# Fitting a minibinder to phosphoglycerate mutase

The surface covered by this binder, on the 2,3-diphosphoglycerate-dependent phosphoglycerate mutase of Flammeovirga, is a patch of helices and loops where hydrophobic side chains lie among lysines and arginines. The binder is a 66-residue miniprotein with an N-terminal loop and two helices.

Target sequence: MSMTIYLVRHTTPDVDASKILYGQTDLDIVDSFQDELNAIKDKTNNTLFNTIYYSPLLRCEKLALSLTGDLKLPDPRLKEIFYGDWEMNQFSELRSNIKEWVKVFDHKPAPNGESLMDVQTRVRSFWQDRIEYKEGDQIAIVTHGVVMRIILSHFLEMPLKNIFRFQFDFGKVIKLTMTEEGLVKIHI

Starting binder sequence: MSDFFNDNENPNFDDYMTYLTIKLQYEELKKSGDGDPEDLEEMEELVEEMQEYMDKIFKKLDEENQ

Co-folded model of the target and the binder:
């Protein structure tokens, strides 16, 4: 028997997400939330979670509070990467800066923001503190695109510079199973 | 390979980040590779993958402009 962990990316935020860098800006949900929630519940097999850990950003909080679970715990270590000075700017205006930044973004932060290693450090701290093997447990982690990429990169031993090899839509659910020895299987 | 997007083009962020990741893998292999057959095959695969993502980006841009 194993422990089950569902990684869940929040629903569509109230922003043109393809064109604006938003990170930790605390954007609200949109009218499609209920349809997206229903799809997420289907992807998680209508599980009653033992624990739901969630990013305290509004788009994750509203999703987590709408899922069914015995214990719901916010954890700020699950927040998205902070883009600092780039937050809420048009991506087209930042494209030159981002092109140079991706060469070093594993260890150098966005201006007044975070690097991928900064996010990795806080996510590892979260995992070490909160995720303990308990046979048969059903856990949800409601979080963001970069955080999910970093969690997957850890178990695949993938360099942080390659994390955008993963593509996720809003409401993406990724199932992990973990053994008592800590062996993780990713179900795609 | 140069960035072929015009200054006015605004590609989908996630697709562009994936494209940049692949481009940087290609550039790293080009710098560090010895030109053996395995390196050349990997470089060809990365070029094909970059082209796939460029086509995906431009398809989305065309749809957005319709």

All structures and outcomes here are a model's predictions, plausible but untested by experiment. Each design changes the reference, meaning the best binder so far, and is compared with it.

## The middle of the first helix

What does T18L do? In the starting binder, T18 hydrogen-bonds to target Q167 and the backbone of target F164.

Result: The design is a better predicted binder and becomes the reference. L18 rests against target R165 and Q167. Elsewhere, binder F13 reaches target Y83 and I98, and binder D14 forms a salt bridge with target R149, while the binder's loop loses contacts with target K19 and R95. Leucine probably suits the nonpolar stems of its neighbours, and it also favors a helix more than threonine does.

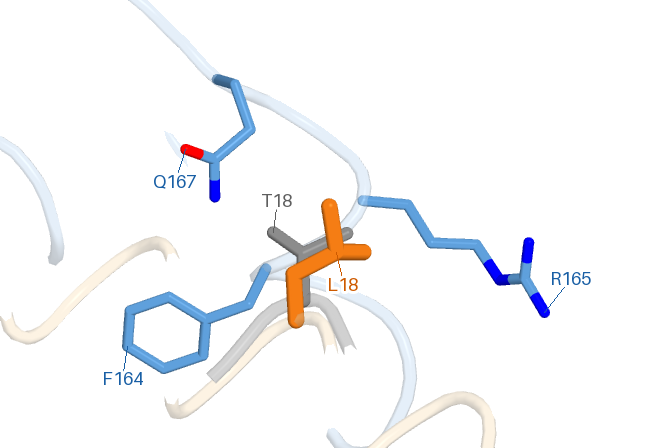
T18L beside target F164, R165 and Q167, with the old side chain gray, the new one orange and target residues blue. Only one of the repeated predictions is pictured each time, with dashes for its possible hydrogen bonds; a bond that most other predictions lack is treated as absent in the text.

What happens with D15N+Q25E? Binder D15 only grazes target Q167, while binder Q25 hydrogen-bonds to target R165.

Result: This pair gives a better predicted binder, and both changes are carried forward. E25 makes a salt bridge with target R165, N15 stays peripheral, and binder N12 gains contacts with target S18 and F91. Charge pairing is a plausible reason, though the two changes are not separated.

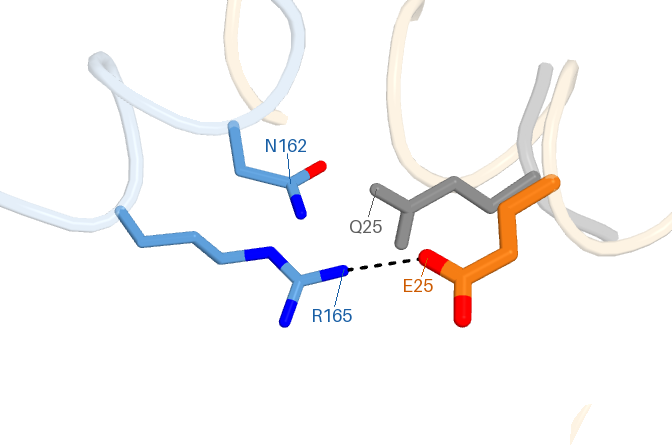
Q25E with target N162 and R165.

## The second helix and the N-terminal loop

How does F58I fare? F58, on the binder's second helix, lies against target F91, S92 and R95.

Result: It is a far poorer predicted binder, so the reference stands. I58 touches only target R95, and binder N12 loses its hold on target S18 and F91. The smaller, branched side chain apparently cannot span the surface that the ring covers.

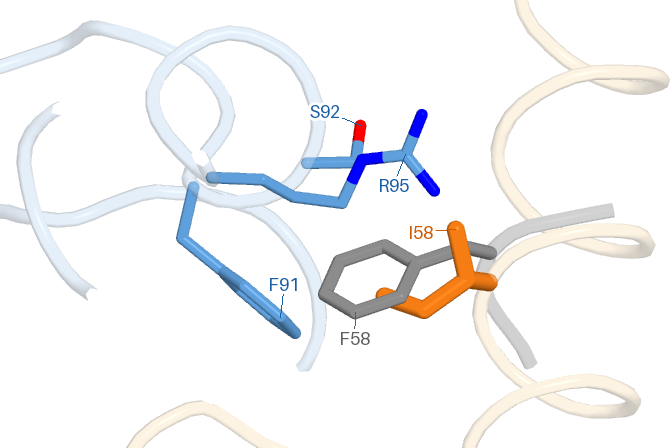
F58I with target F91, S92 and R95.

What comes of F4K+P11Q in the binder's loop? F4 has no lasting contact with the target, and P11 just brushes target A17.

Result: A better predicted binder emerges and takes over as the reference. K4 makes no consistent contact, while Q11 lightly touches target R9, F168, D169 and F170. Binder N6 now hydrogen-bonds to target D169, and binder N10 moves from target Q167 to A17 and F170. Removing the rigid proline may let the loop settle differently, although F4K could contribute too.

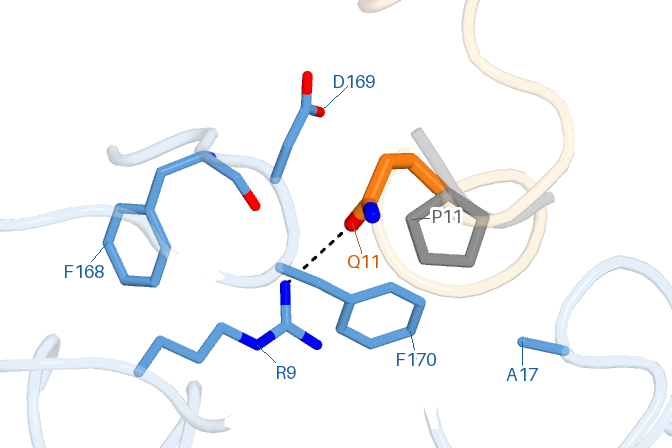
P11Q with target R9, A17, F168, D169 and F170.

## The helical face and the loop beside it

What is the effect of L20Y? L20, on the binder's first helix, nestles against target I98, K99 and V102.

Result: Tyrosine makes this a much poorer predicted binder and is not kept. Y20 still meets target K99 and V102 but loses I98. The likely problem is shape, with a long, flat ring fitting less well than a compact leucine.

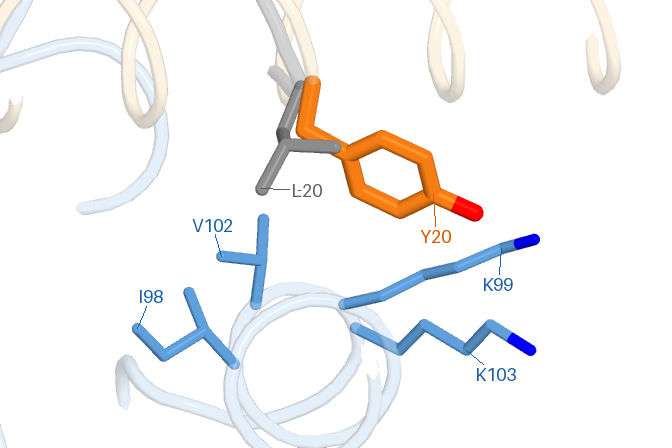
L20Y with target I98, K99, V102 and K103.

Does N10D make a difference? In the binder's loop, N10 sits against target A17 and F170.

Result: Predicted binding is about the same, and the reference is unchanged. D10 keeps both contacts while placing its negative charge near target D16. Its similar shape probably preserves the fit, and any repulsion seems to cost little.

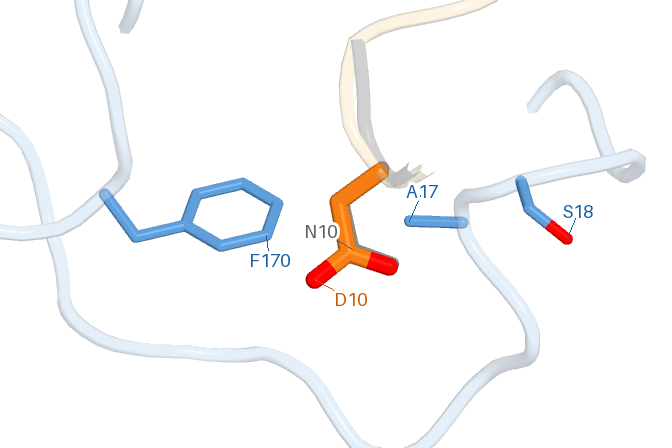
N10D with target A17, S18 and F170.

What about F13L+L20Y? Binder F13 sits among target L21, Y83, F91 and I98, and binder L20 contacts target I98, K99 and V102.

Result: The combination is a far poorer predicted binder and is set aside. L13 no longer reaches target Y83, and Y20 again misses target I98. Since L20Y alone causes a large drop, this design cannot tell us whether F13L is harmful.

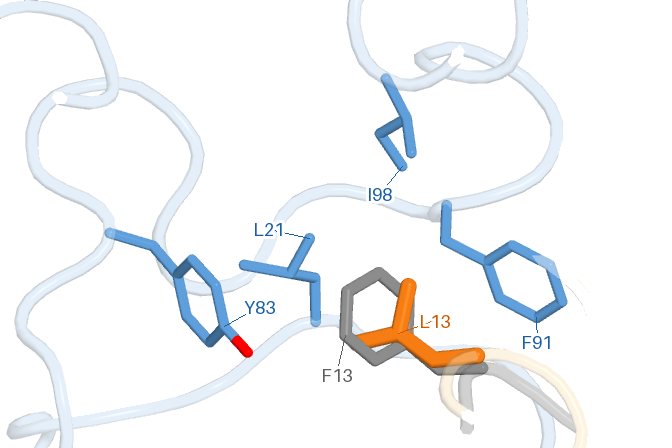
F13L with target L21, Y83, F91 and I98.

How does the second helix respond to F58W+E64W? Binder F58 covers target F91, S92 and R95, while binder E64 lies along target K19 and forms a salt bridge with it.

Result: This is a poorer predicted binder, and neither change stays. W58 keeps the same partners, and W64 still touches target K19 but cannot pair with its charge. The lost salt bridge may be responsible, or the larger ring at position 58 may fit less comfortably.

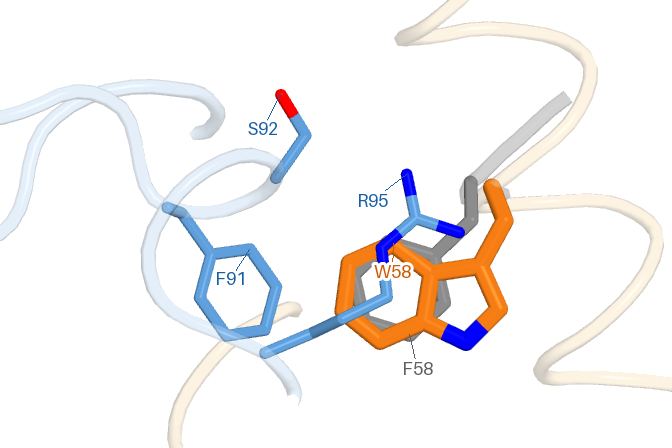
F58W with target F91, S92 and R95.

## Along the target's C-terminal stretch

What follows from I22Y? On the binder's first helix, I22 makes only glancing contact with target R165.

Result: The design is neither a better nor a poorer predicted binder, so I22 stays. Y22 also just skims target R165, which suggests that this position is too peripheral for extra bulk to matter.

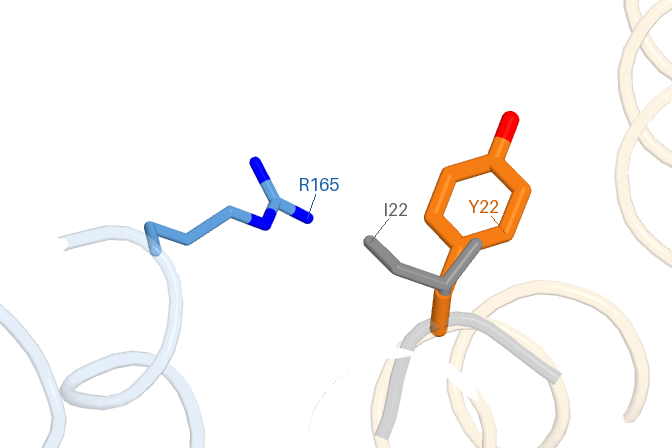
I22Y with target R165.

What does Q11P+E25Q do, returning two positions to their starting residues? Binder Q11 lightly touches target R9 and F168 through F170, and binder E25 pairs with target R165.

Result: The reversal yields a poorer predicted binder and is dropped. P11 has no stable contact, and binder N6 and N10 let go of target D169, A17 and F170. Q25 hydrogen-bonds to target N162 and R165 in place of the salt bridge. Because binder K4 and N15 remain, at least one of Q11 and E25 appears to matter in its own right.

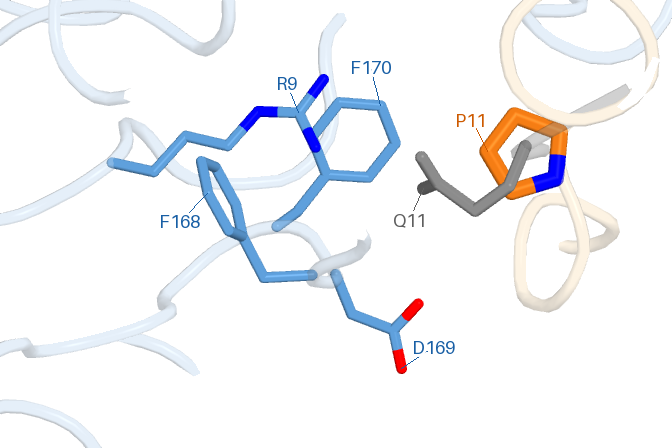
Q11P with target R9, F168, D169 and F170.

Where does Q11E+M50L lead? Binder Q11 skirts target R9 and the loop around target D169, while M50, on the binder's second helix, has no regular target partner.

Result: It is a comparable predicted binder, and the reference holds. E11 brings a like charge near target D169, whose hydrogen bond passes from binder N6 to N8. L50 stays out of the interface. The loop may be flexible enough to accommodate the charge.

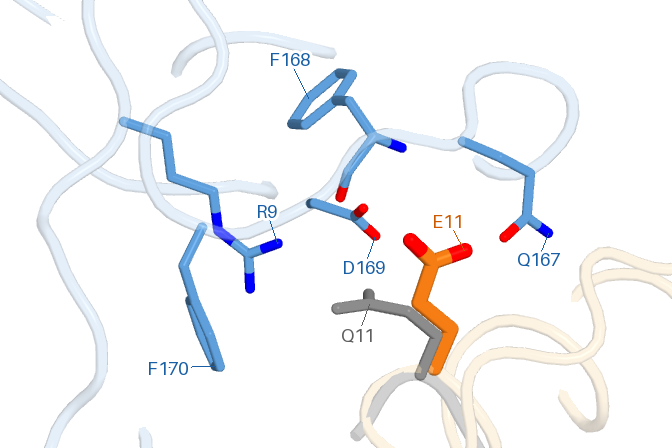
Q11E with target R9, Q167, F168, D169 and F170.

How does E28Y compare? Binder E28 is only just in contact with target K161.

Result: Predicted binding hardly moves, and the change is not adopted. Y28 finds no steady partner, so the glutamate was probably contributing little.

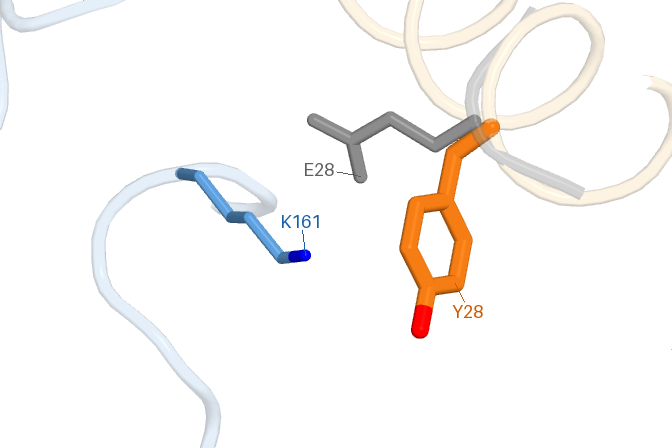
E28Y with target K161.

## The ends of the helices

What happens with N12K+D14I, at the start of the first helix? Binder N12 touches target F91 and hydrogen-bonds to the backbone of target S18. Binder D14 forms a salt bridge with target R149, rests on target F164 and shares a backbone hydrogen bond with target Q167.

Result: Together they make a poorer predicted binder, leaving the reference in place. K12 keeps target F91 and I14 lies against target R149 and F164, but the polar interactions at both positions disappear. That loss, the added positive charge or isoleucine's branched shape could each play a part.

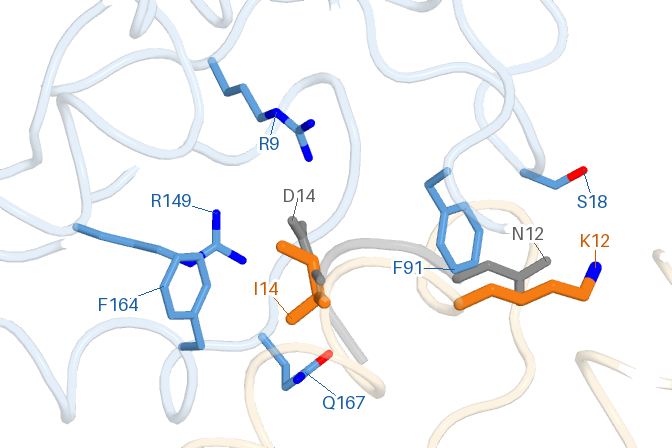
N12K+D14I with target R9, S18, F91, R149, F164 and Q167.

And what of D14Q+M17L? Binder D14 engages target R149, F164 and Q167, while binder M17 reaches among target W101, V102, F105 and F164.

Result: This design is about as good a predicted binder as the reference, which is retained. Q14 and L17 each keep only target F164, and the contacts do not explain why so little changes. The salt bridge to target R149 seems dispensable here, so its loss alone is a doubtful explanation for the previous design.

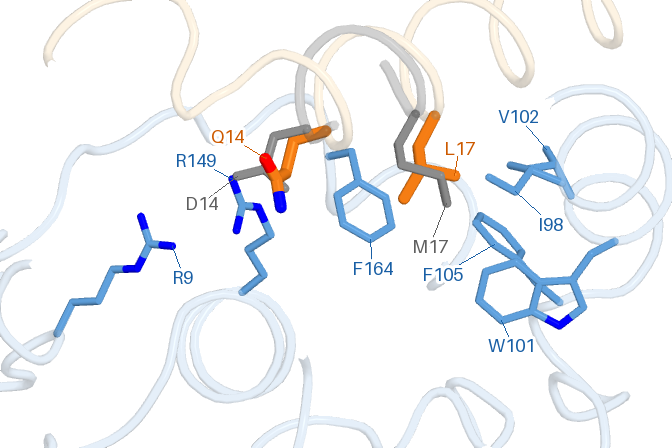
D14Q+M17L with target R9, I98, W101, V102, F105, R149 and F164.

What does N65L do at the tip of the second helix? Binder N65 hydrogen-bonds to target Q90.

Result: The outcome is a similar predicted binder, and N65 remains. L65 leans on target Q90 and E93, while binder E64 loses its packing against target K19. At this edge, packing and hydrogen bonding may be roughly interchangeable.

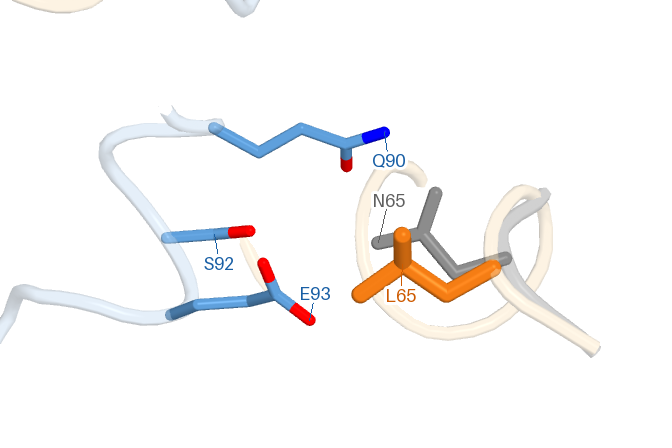
N65L with target Q90, S92 and E93.

## The whole interface

The best design carries F4K+P11Q+D15N+T18L+Q25E. It is a far better predicted binder than the start, and its interface is modelled with confidence.

Final binder sequence: MSDKFNDNENQNFDNYMLYLTIKLEYEELKKSGDGDPEDLEEMEELVEEMQEYMDKIFKKLDEENQ

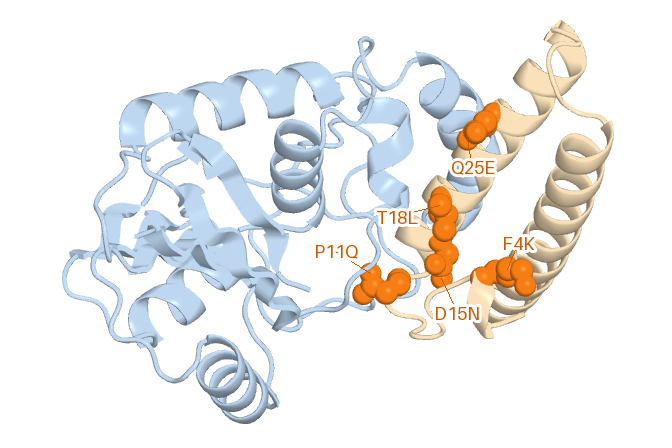
The final complex, with the target pale blue, the binder pale orange and side chains that differ from the start as orange spheres.

The predictions favor hydrophobic side chains of a particular shape. The clearest cases are leucine at binder position 20, against target I98, K99 and V102, and phenylalanine at 58, across target F91, S92 and R95. Leucine is also preferred to threonine at 18, beside target F164 and R165. Binder F13 and M17 extend this face, though neither is tested alone, and leucine is tolerated at 17 alongside D14Q.

Around that core, the favored designs have glutamate at 25 facing target R165, glutamine or glutamate at 11, polar residues at 12 and 14, and glutamate at 64 beside target K19. These preferences come from paired changes and are less certain. Binder positions 10, 22, 28, 50 and 65 accept the alternatives tried.

The predictions argue most strongly against tyrosine at 20 and isoleucine at 58, and also against the pairs F58W+E64W, N12K+D14I and Q11P+E25Q. As modelled, this target wants a closely fitted hydrophobic face, bordered by an adaptable loop and by acidic side chains that reach its positive charges.